Design review of a minibinder against a MazG-like family protein from Eubacteriales

Target sequence: MISGLDVSRNLRIIENLKSELLEDIATLYRHLADPVLEDTRDVAADTLSEMIVICYLLGKRLGVDFSTMDRHIAKKIRLGLINENEIEKYFGDLSELARVRSGELHKK

Starting binder: GMTPEEVRQLNIRRQIARSDRLLEQVREAKRRFQSGELSASEHSAALSRQLAEFLADIDQIKADAAAA

Computed backbone of the complex, before any changes:
């Protein structure tokens, strides 16, 4: 499916996505180091959502289509529920995440 | 000597500064890759090294704060 020109373009895209992901990691670490968190919420939402989109795009470039990625995400959530993940045990966050994902995108 | 609060504040500032340096390093490597100065292989190696050094440096910063 991929031609020689597409292989070169694909490699360049992958390298750029890796770079952007690392920039986002640095940004997140910067804001998480400061204990004053009021503006960190807005930065976290923007940075984390960008990282999630980049992960999907990178997966796609590596041969993992979006539906496969979503199945793997659902599996990781289920494993956390079965294994009594600490965050789930104390806050129920994986249960909530599973409900939000199912209710908005997968009921239909 | 430094007070516990001064140690904590120094630790925070060092982590922020190190994170800013990583941003600079990644952006510089990106510019060199996009200009053609770095091959894809060289750029990939640079990012891997930058990440590894960053994580090690963050660990060291935290260890220094704990030792103080």
């Amino acid at each position: 499916m991929i031609s020689g020109l597409d292989v070169s373009r694909n490699l360049r895209i992958i390298e750029n996505l890796k770079s952007e992901l690392l920039e986002d990691i640095a940004t997140l670490y910067r804001h998480l180091a400061d204990p004053v968190l009021e503006d960190t919420r807005d930065v976290a939402a923007d940075t984390l959502s960008e990282m999630i989109v980049i992960c999907y795009l990178l997966g796609k470039r590596l041969g993992v289509d979006f539906s496969t990625m979503d199945r793997h995400i659902a599996k990781k959530i289920r494993l956390g529920l079965i294994n009594e993940n600490e965050i789930e045990k104390y806050f129920g966050d994986l249960s909530e995440l599973a409900r939000v994902r199912s209710g908005e995108l997968h009921k239909k | 000597g430094m007070t516990p609060e001064e140690v904590r504040q120094l630790n925070i500032r060092r982590q922020i500064a190190r994170s800013d340096r990583l941003l600079e390093q990644v952006r510089e490597a990106k510019r060199r890759f996009q200009s053609g100065e770095l091959s894809a292989s060289e750029h990939s190696a640079a990012l891997s090294r930058q990440l590894a050094e960053f994580l090690a440096d963050i660990d060291q910063i935290k260890a220094d704060a704990a030792a103080a």

All structures and binding effects described here were predicted, not measured.

Variant 1. The edits were I12L, Q15Y and L51G. Binder I12 had rested against target A33 and D34, binder Q15 against A33, and binder L51 against target L22. The combination was predicted to weaken binding, and no reliable pose emerged. Glycine removes a hydrophobic side chain and destabilizes helices, a plausible but unisolated cause.

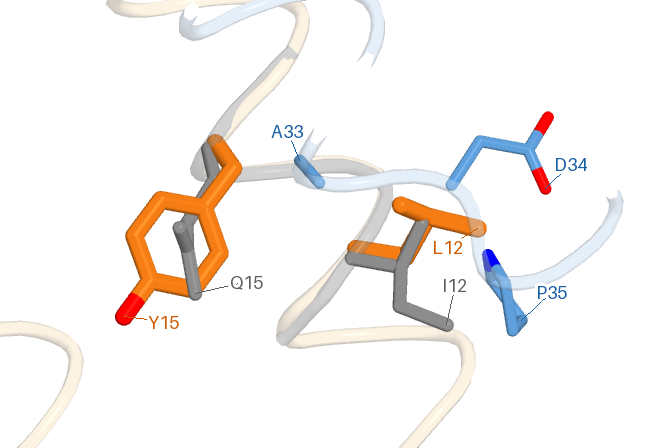
I12L and Q15Y, laid onto the earlier pose near target A33, D34 and P35, with old side chains gray, new ones orange and target residues blue. Dashes in these pictures mark polar contacts in a single prediction; the description keeps to bonds found in a majority of the models.

Variant 2. R27K and F54T replaced the binder's salt-bridge partner for target E23 and its ring against target Y29. This variant came out far behind in the prediction, with its placement uncertain. Lysine keeps the charge, so losing the aromatic contact seemed the likelier cause, though either edit could have contributed.

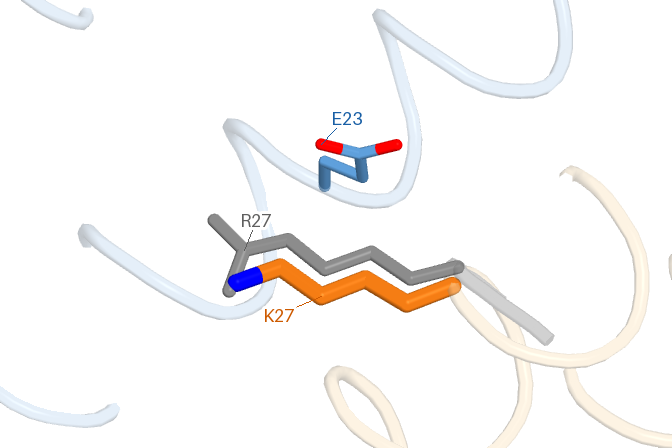
R27K beside target E23.

Variant 3. S19V changed a small binder residue lying against target R30. The edit was predicted to be deleterious and left no dependable pose. A branched side chain may have been too bulky here, or less suited than a hydroxyl to the charged neighbor.

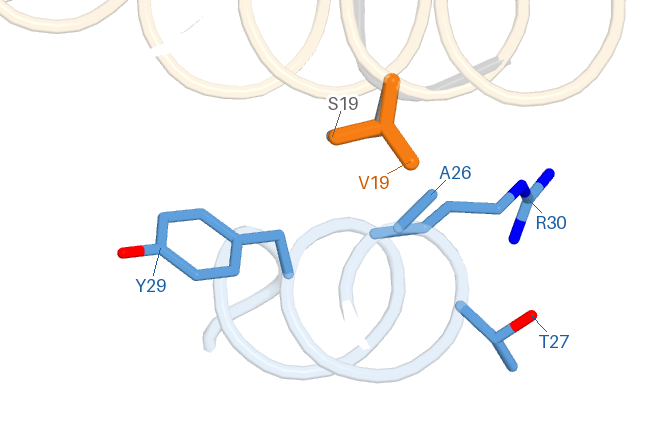
S19V, laid onto the earlier pose, with target A26, T27, Y29 and R30.

Variant 4. K30T removed a binder lysine that had formed a salt bridge with target E23. It was predicted to be neutral, and the starting design remained the running best. Binder T30 touched and hydrogen-bonded to target S19, which also gained a bond from binder H43. These gains may have offset the loss of the lysine's bridge, binder R27's bridge to E23 and binder S44's backbone hydrogen bond with target E15.

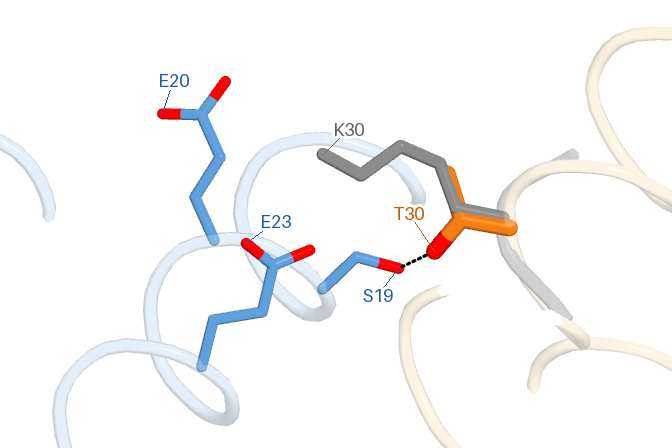
K30T with target S19, E20 and E23.

Variant 5. I12V and S19P altered binder residues that had touched target A33 and D34, and target R30, respectively. The pair was predicted to weaken binding, and the complex could not be modelled with confidence. Proline probably disturbed the first helix, although the shorter valine may also have mattered.

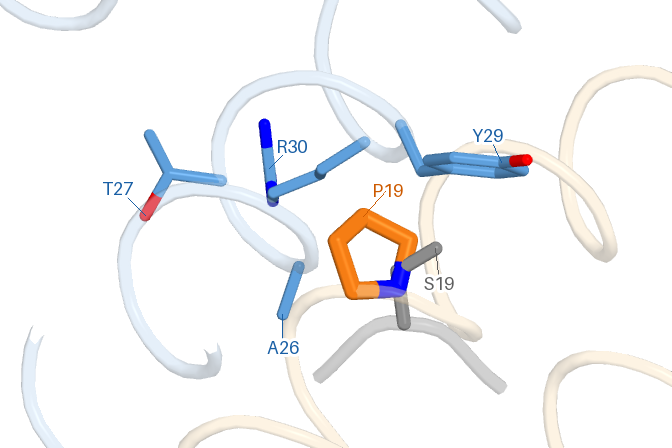
S19P, laid onto the earlier pose, with target A26, T27, Y29 and R30.

Variant 6. S19I, F33L and Q34H came together. Binder S19 had met target R30, binder F33 had lain against target R12 and E15, and binder Q34 had grazed target N16. The variant fell behind in the prediction and had no trustworthy pose. Isoleucine may have shared valine's difficulty at position 19, but the other edits prevented a firm attribution.

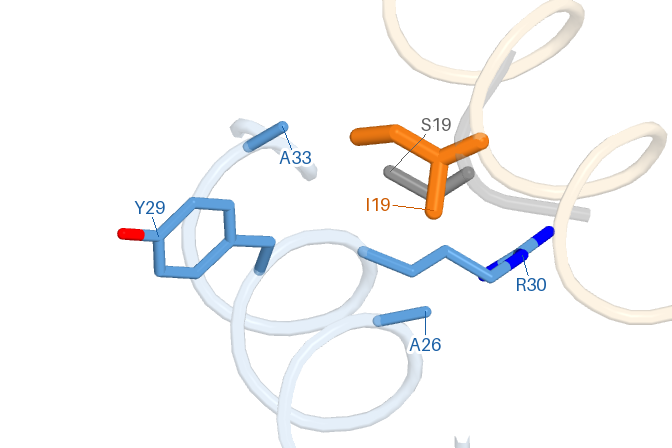
S19I with target A26, Y29, R30 and A33.

Variant 7. Q34N shortened the binder residue that had only brushed target N16. The edit was predicted to strengthen binding, and this became the running best. Binder N34 hydrogen-bonded to target R12 and N16, suggesting that the shorter side chain positioned its amide better. Binder K30 and H43 also gained a contact and a hydrogen bond, respectively, with target S19, while binder S44 lost its backbone bond with target E15.

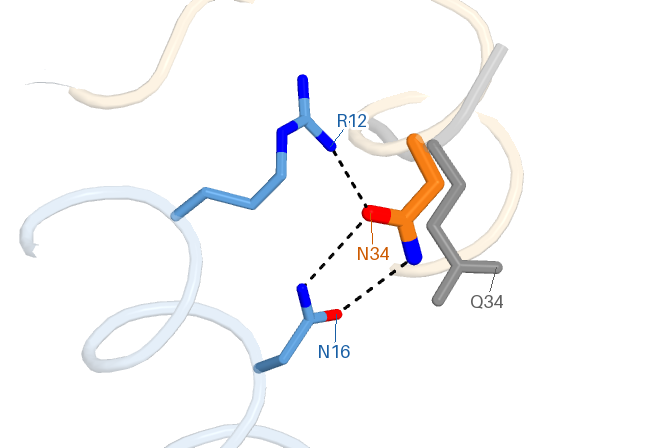
Q34N with target R12 and N16.

Variant 8. I16F and L23N replaced binder residues that, in the running best, leaned on target R30 and E23, respectively. Together they were predicted to be deleterious. Binder F16 reached target A33 and D34 as well as R30, whereas binder N23 only skimmed target E23, A26 and T27. The ring's wider reach brought no net gain, perhaps because asparagine is a poor helix former.

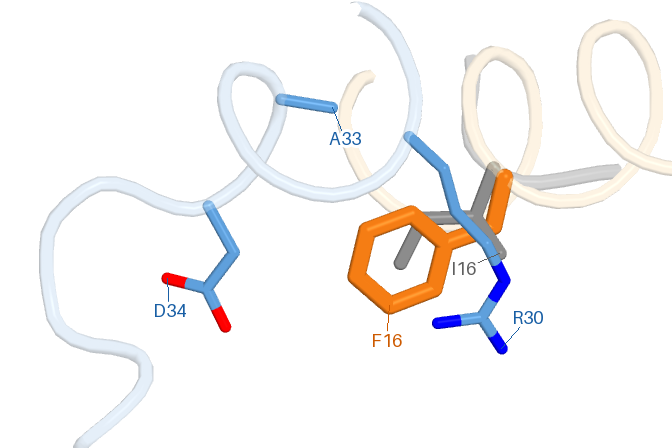
I16F with target R30, A33 and D34.

Variant 9. L51D, F54Y and L55Q fell on the binder's second helix, where L51 had touched target L22, F54 had rested on target Y29 and L55 had grazed Y29. The prediction put this variant behind, without a settled pose. Adding polarity to a hydrophobic face probably carried a cost, particularly with a charge next to the target's leucine.

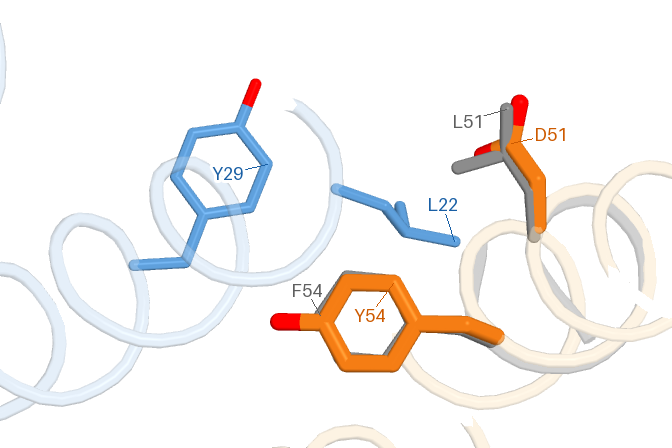
L51D and F54Y with target L22 and Y29.

Variant 10. A40W and S44H enlarged binder residues that had touched target L11 and hydrogen-bonded to target K18, respectively. Binding was predicted to weaken sharply, and no convincing pose was found. The rings may have crowded this end of the interface, though their separate effects remained unknown.

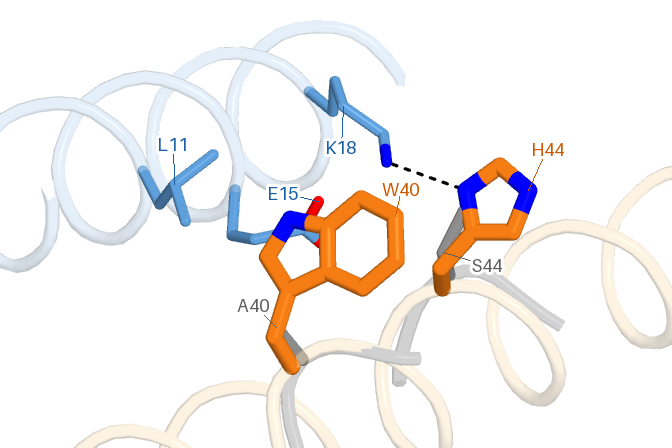
S44H and A40W with target L11, E15 and K18.

Variant 11. The edits were K30D and I58F. Binder K30 had touched target S19 and paired with target E23, while binder I58 had lain against target Y29. The pair was predicted to be strongly deleterious, leaving the pose unresolved. Since threonine had been tolerated at position 30, repulsion between aspartate and E23, or crowding by phenylalanine, seemed likelier than simple loss of the salt bridge.

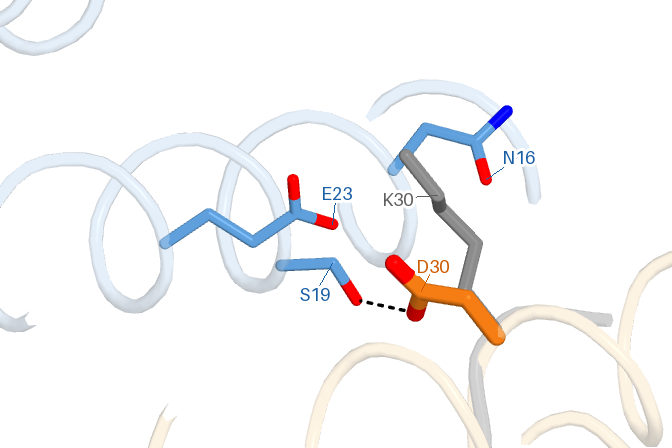
K30D with target N16, S19 and E23.

Variant 12. I16Q was combined with K30T. Binder I16 had contacted target R30, and binder K30 had contacted target S19 and E23. This variant came out ahead in the prediction, and both edits were carried forward. Binder Q16 stayed against R30, and binder T30 again touched and hydrogen-bonded to target S19. Glutamine may have suited its charged neighbor better than isoleucine, but K30T had been neutral only before Q34N was present, so neither edit could take sole credit.

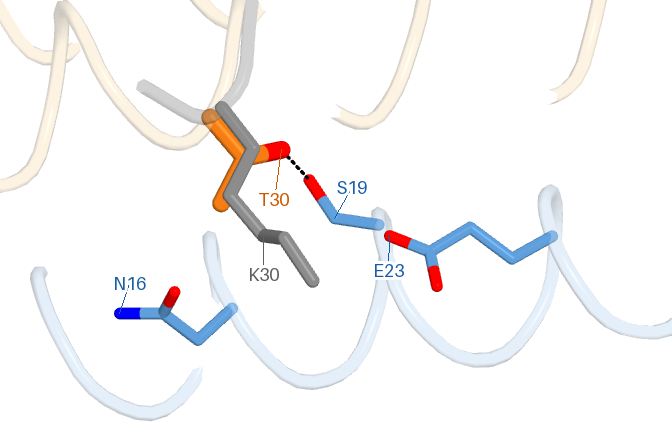
K30T with target N16, S19 and E23.

Variant 13. S44D put a negative charge where the binder's serine had hydrogen-bonded to target K18. It was predicted to be beneficial and joined the running best. Binder D44 formed a salt bridge with K18, which apparently outweighed its closeness to the like-charged target E15. Binder I12 also picked up a contact with target P35.

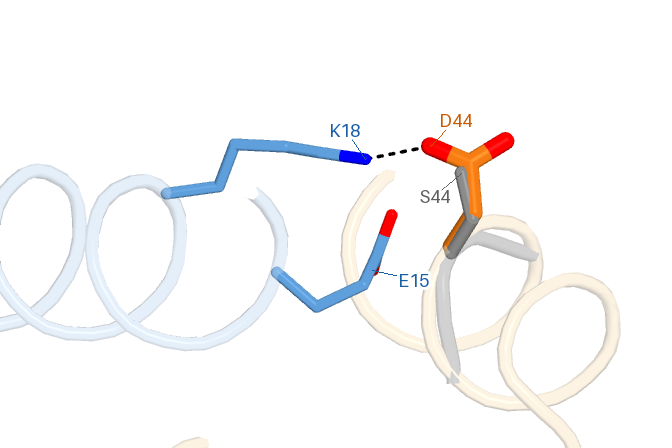
S44D with target E15 and K18.

Variant 14. N11S, L22F and L23A were made together. Binder N11 had had no steady target contact, binder L22 had touched target A26, and binder L23 had touched target E23. The set was predicted to strengthen binding and became the running best. Binder F22 spanned target L22 and A26, while binder A23 only grazed target E23 and A26. Binder S11 made no steady contact, and binder I12 lost touch with target P35. Fuller coverage of the hydrophobic patch was a plausible reason, though no edit was isolated.

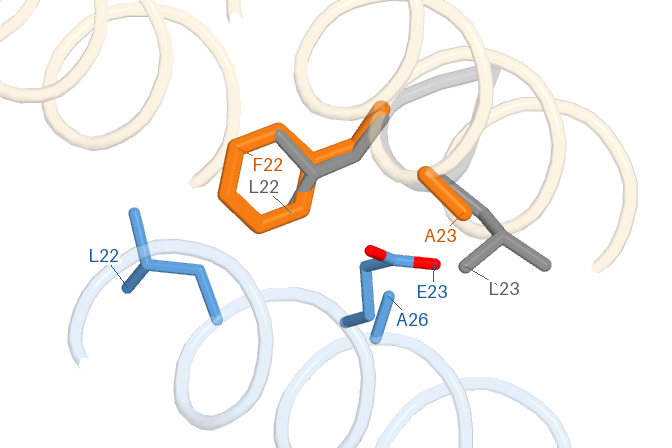
L22F and L23A with target L22, E23 and A26.

Variant 15. F22I replaced the binder ring lying across target L22 and A26. The prediction placed it far behind, with no reliable pose. Because leucine had been tolerated here in earlier designs, isoleucine's branching near the backbone may have mattered alongside its shorter reach.

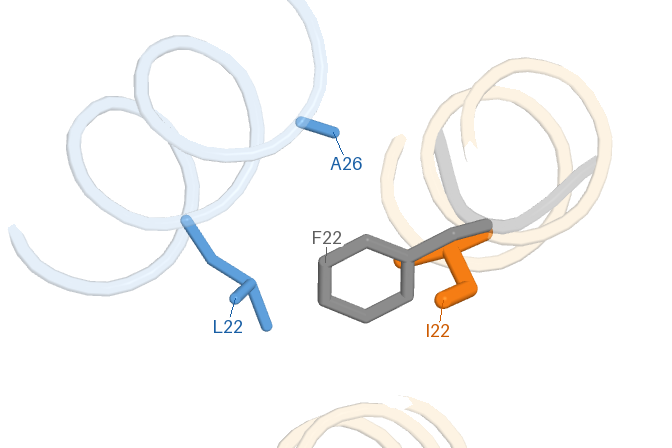
F22I with target L22 and A26.

Variant 16. The edits were A23V, L47A and L55M. Binder A23 had skimmed target E23 and A26, binder L47 had rested against target K18 and L22, and binder L55 against target Y29. They were predicted to weaken binding greatly, and the binder could not be placed with confidence. Trimming L47 may have left a gap beside the target's leucine, but the other edits could also have contributed.

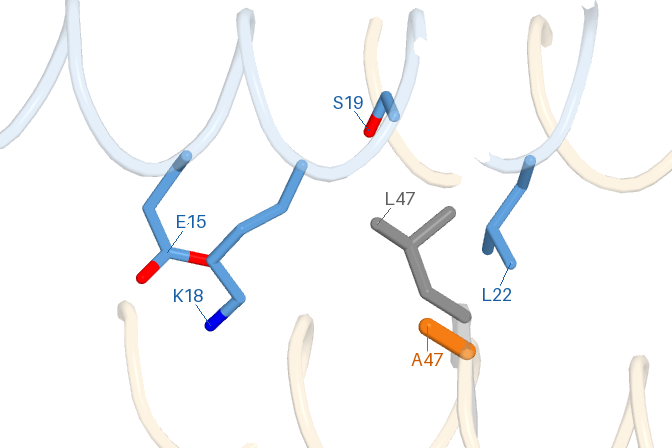
L47A with target E15, K18, S19 and L22.

The best design overall was variant 14, carrying N11S, I16Q, L22F, L23A, K30T, Q34N and S44D. It came out far ahead of the start in the prediction, with a confidently modelled interface.

Final binder: GMTPEEVRQLSIRRQQARSDRFAEQVREATRRFNSGELSASEHDAALSRQLAEFLADIDQIKADAAAA

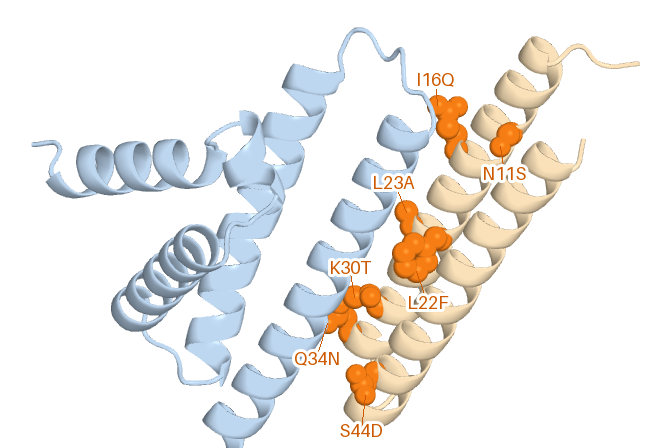
The final complex, with the target pale blue, the binder pale orange and side chains that differ from the start as orange spheres.

The predictions favored a hydrophobic center on the binder: F22, V26, L47 and L51 around target L22, with F22 also covering target A26, and F54, L55 and I58 against target Y29. At one end, binder I12 and Q15 met target A33, and at the other, binder F33 lay against target R12 and E15. Around the center, the favored design matched charges, pairing binder D20 with target R30, binder R27 with target E23 and binder D44 with target K18. It also supplied hydrogen bonds from binder N34 to target R12 and N16, from binder T30 to target S19, and from binder H43 to target E15 and S19. Beside target R30, it kept a small serine at binder position 19 and a polar glutamine at 16.

Single edits supported asparagine at binder position 34 and aspartate at 44, and argued against valine at 19 and isoleucine at 22. Less directly, from combined edits, the predictions disfavored isoleucine or proline at 19, an acid at 30, rings at 40 and 44, and smaller or more polar replacements at 47, 51 and 54.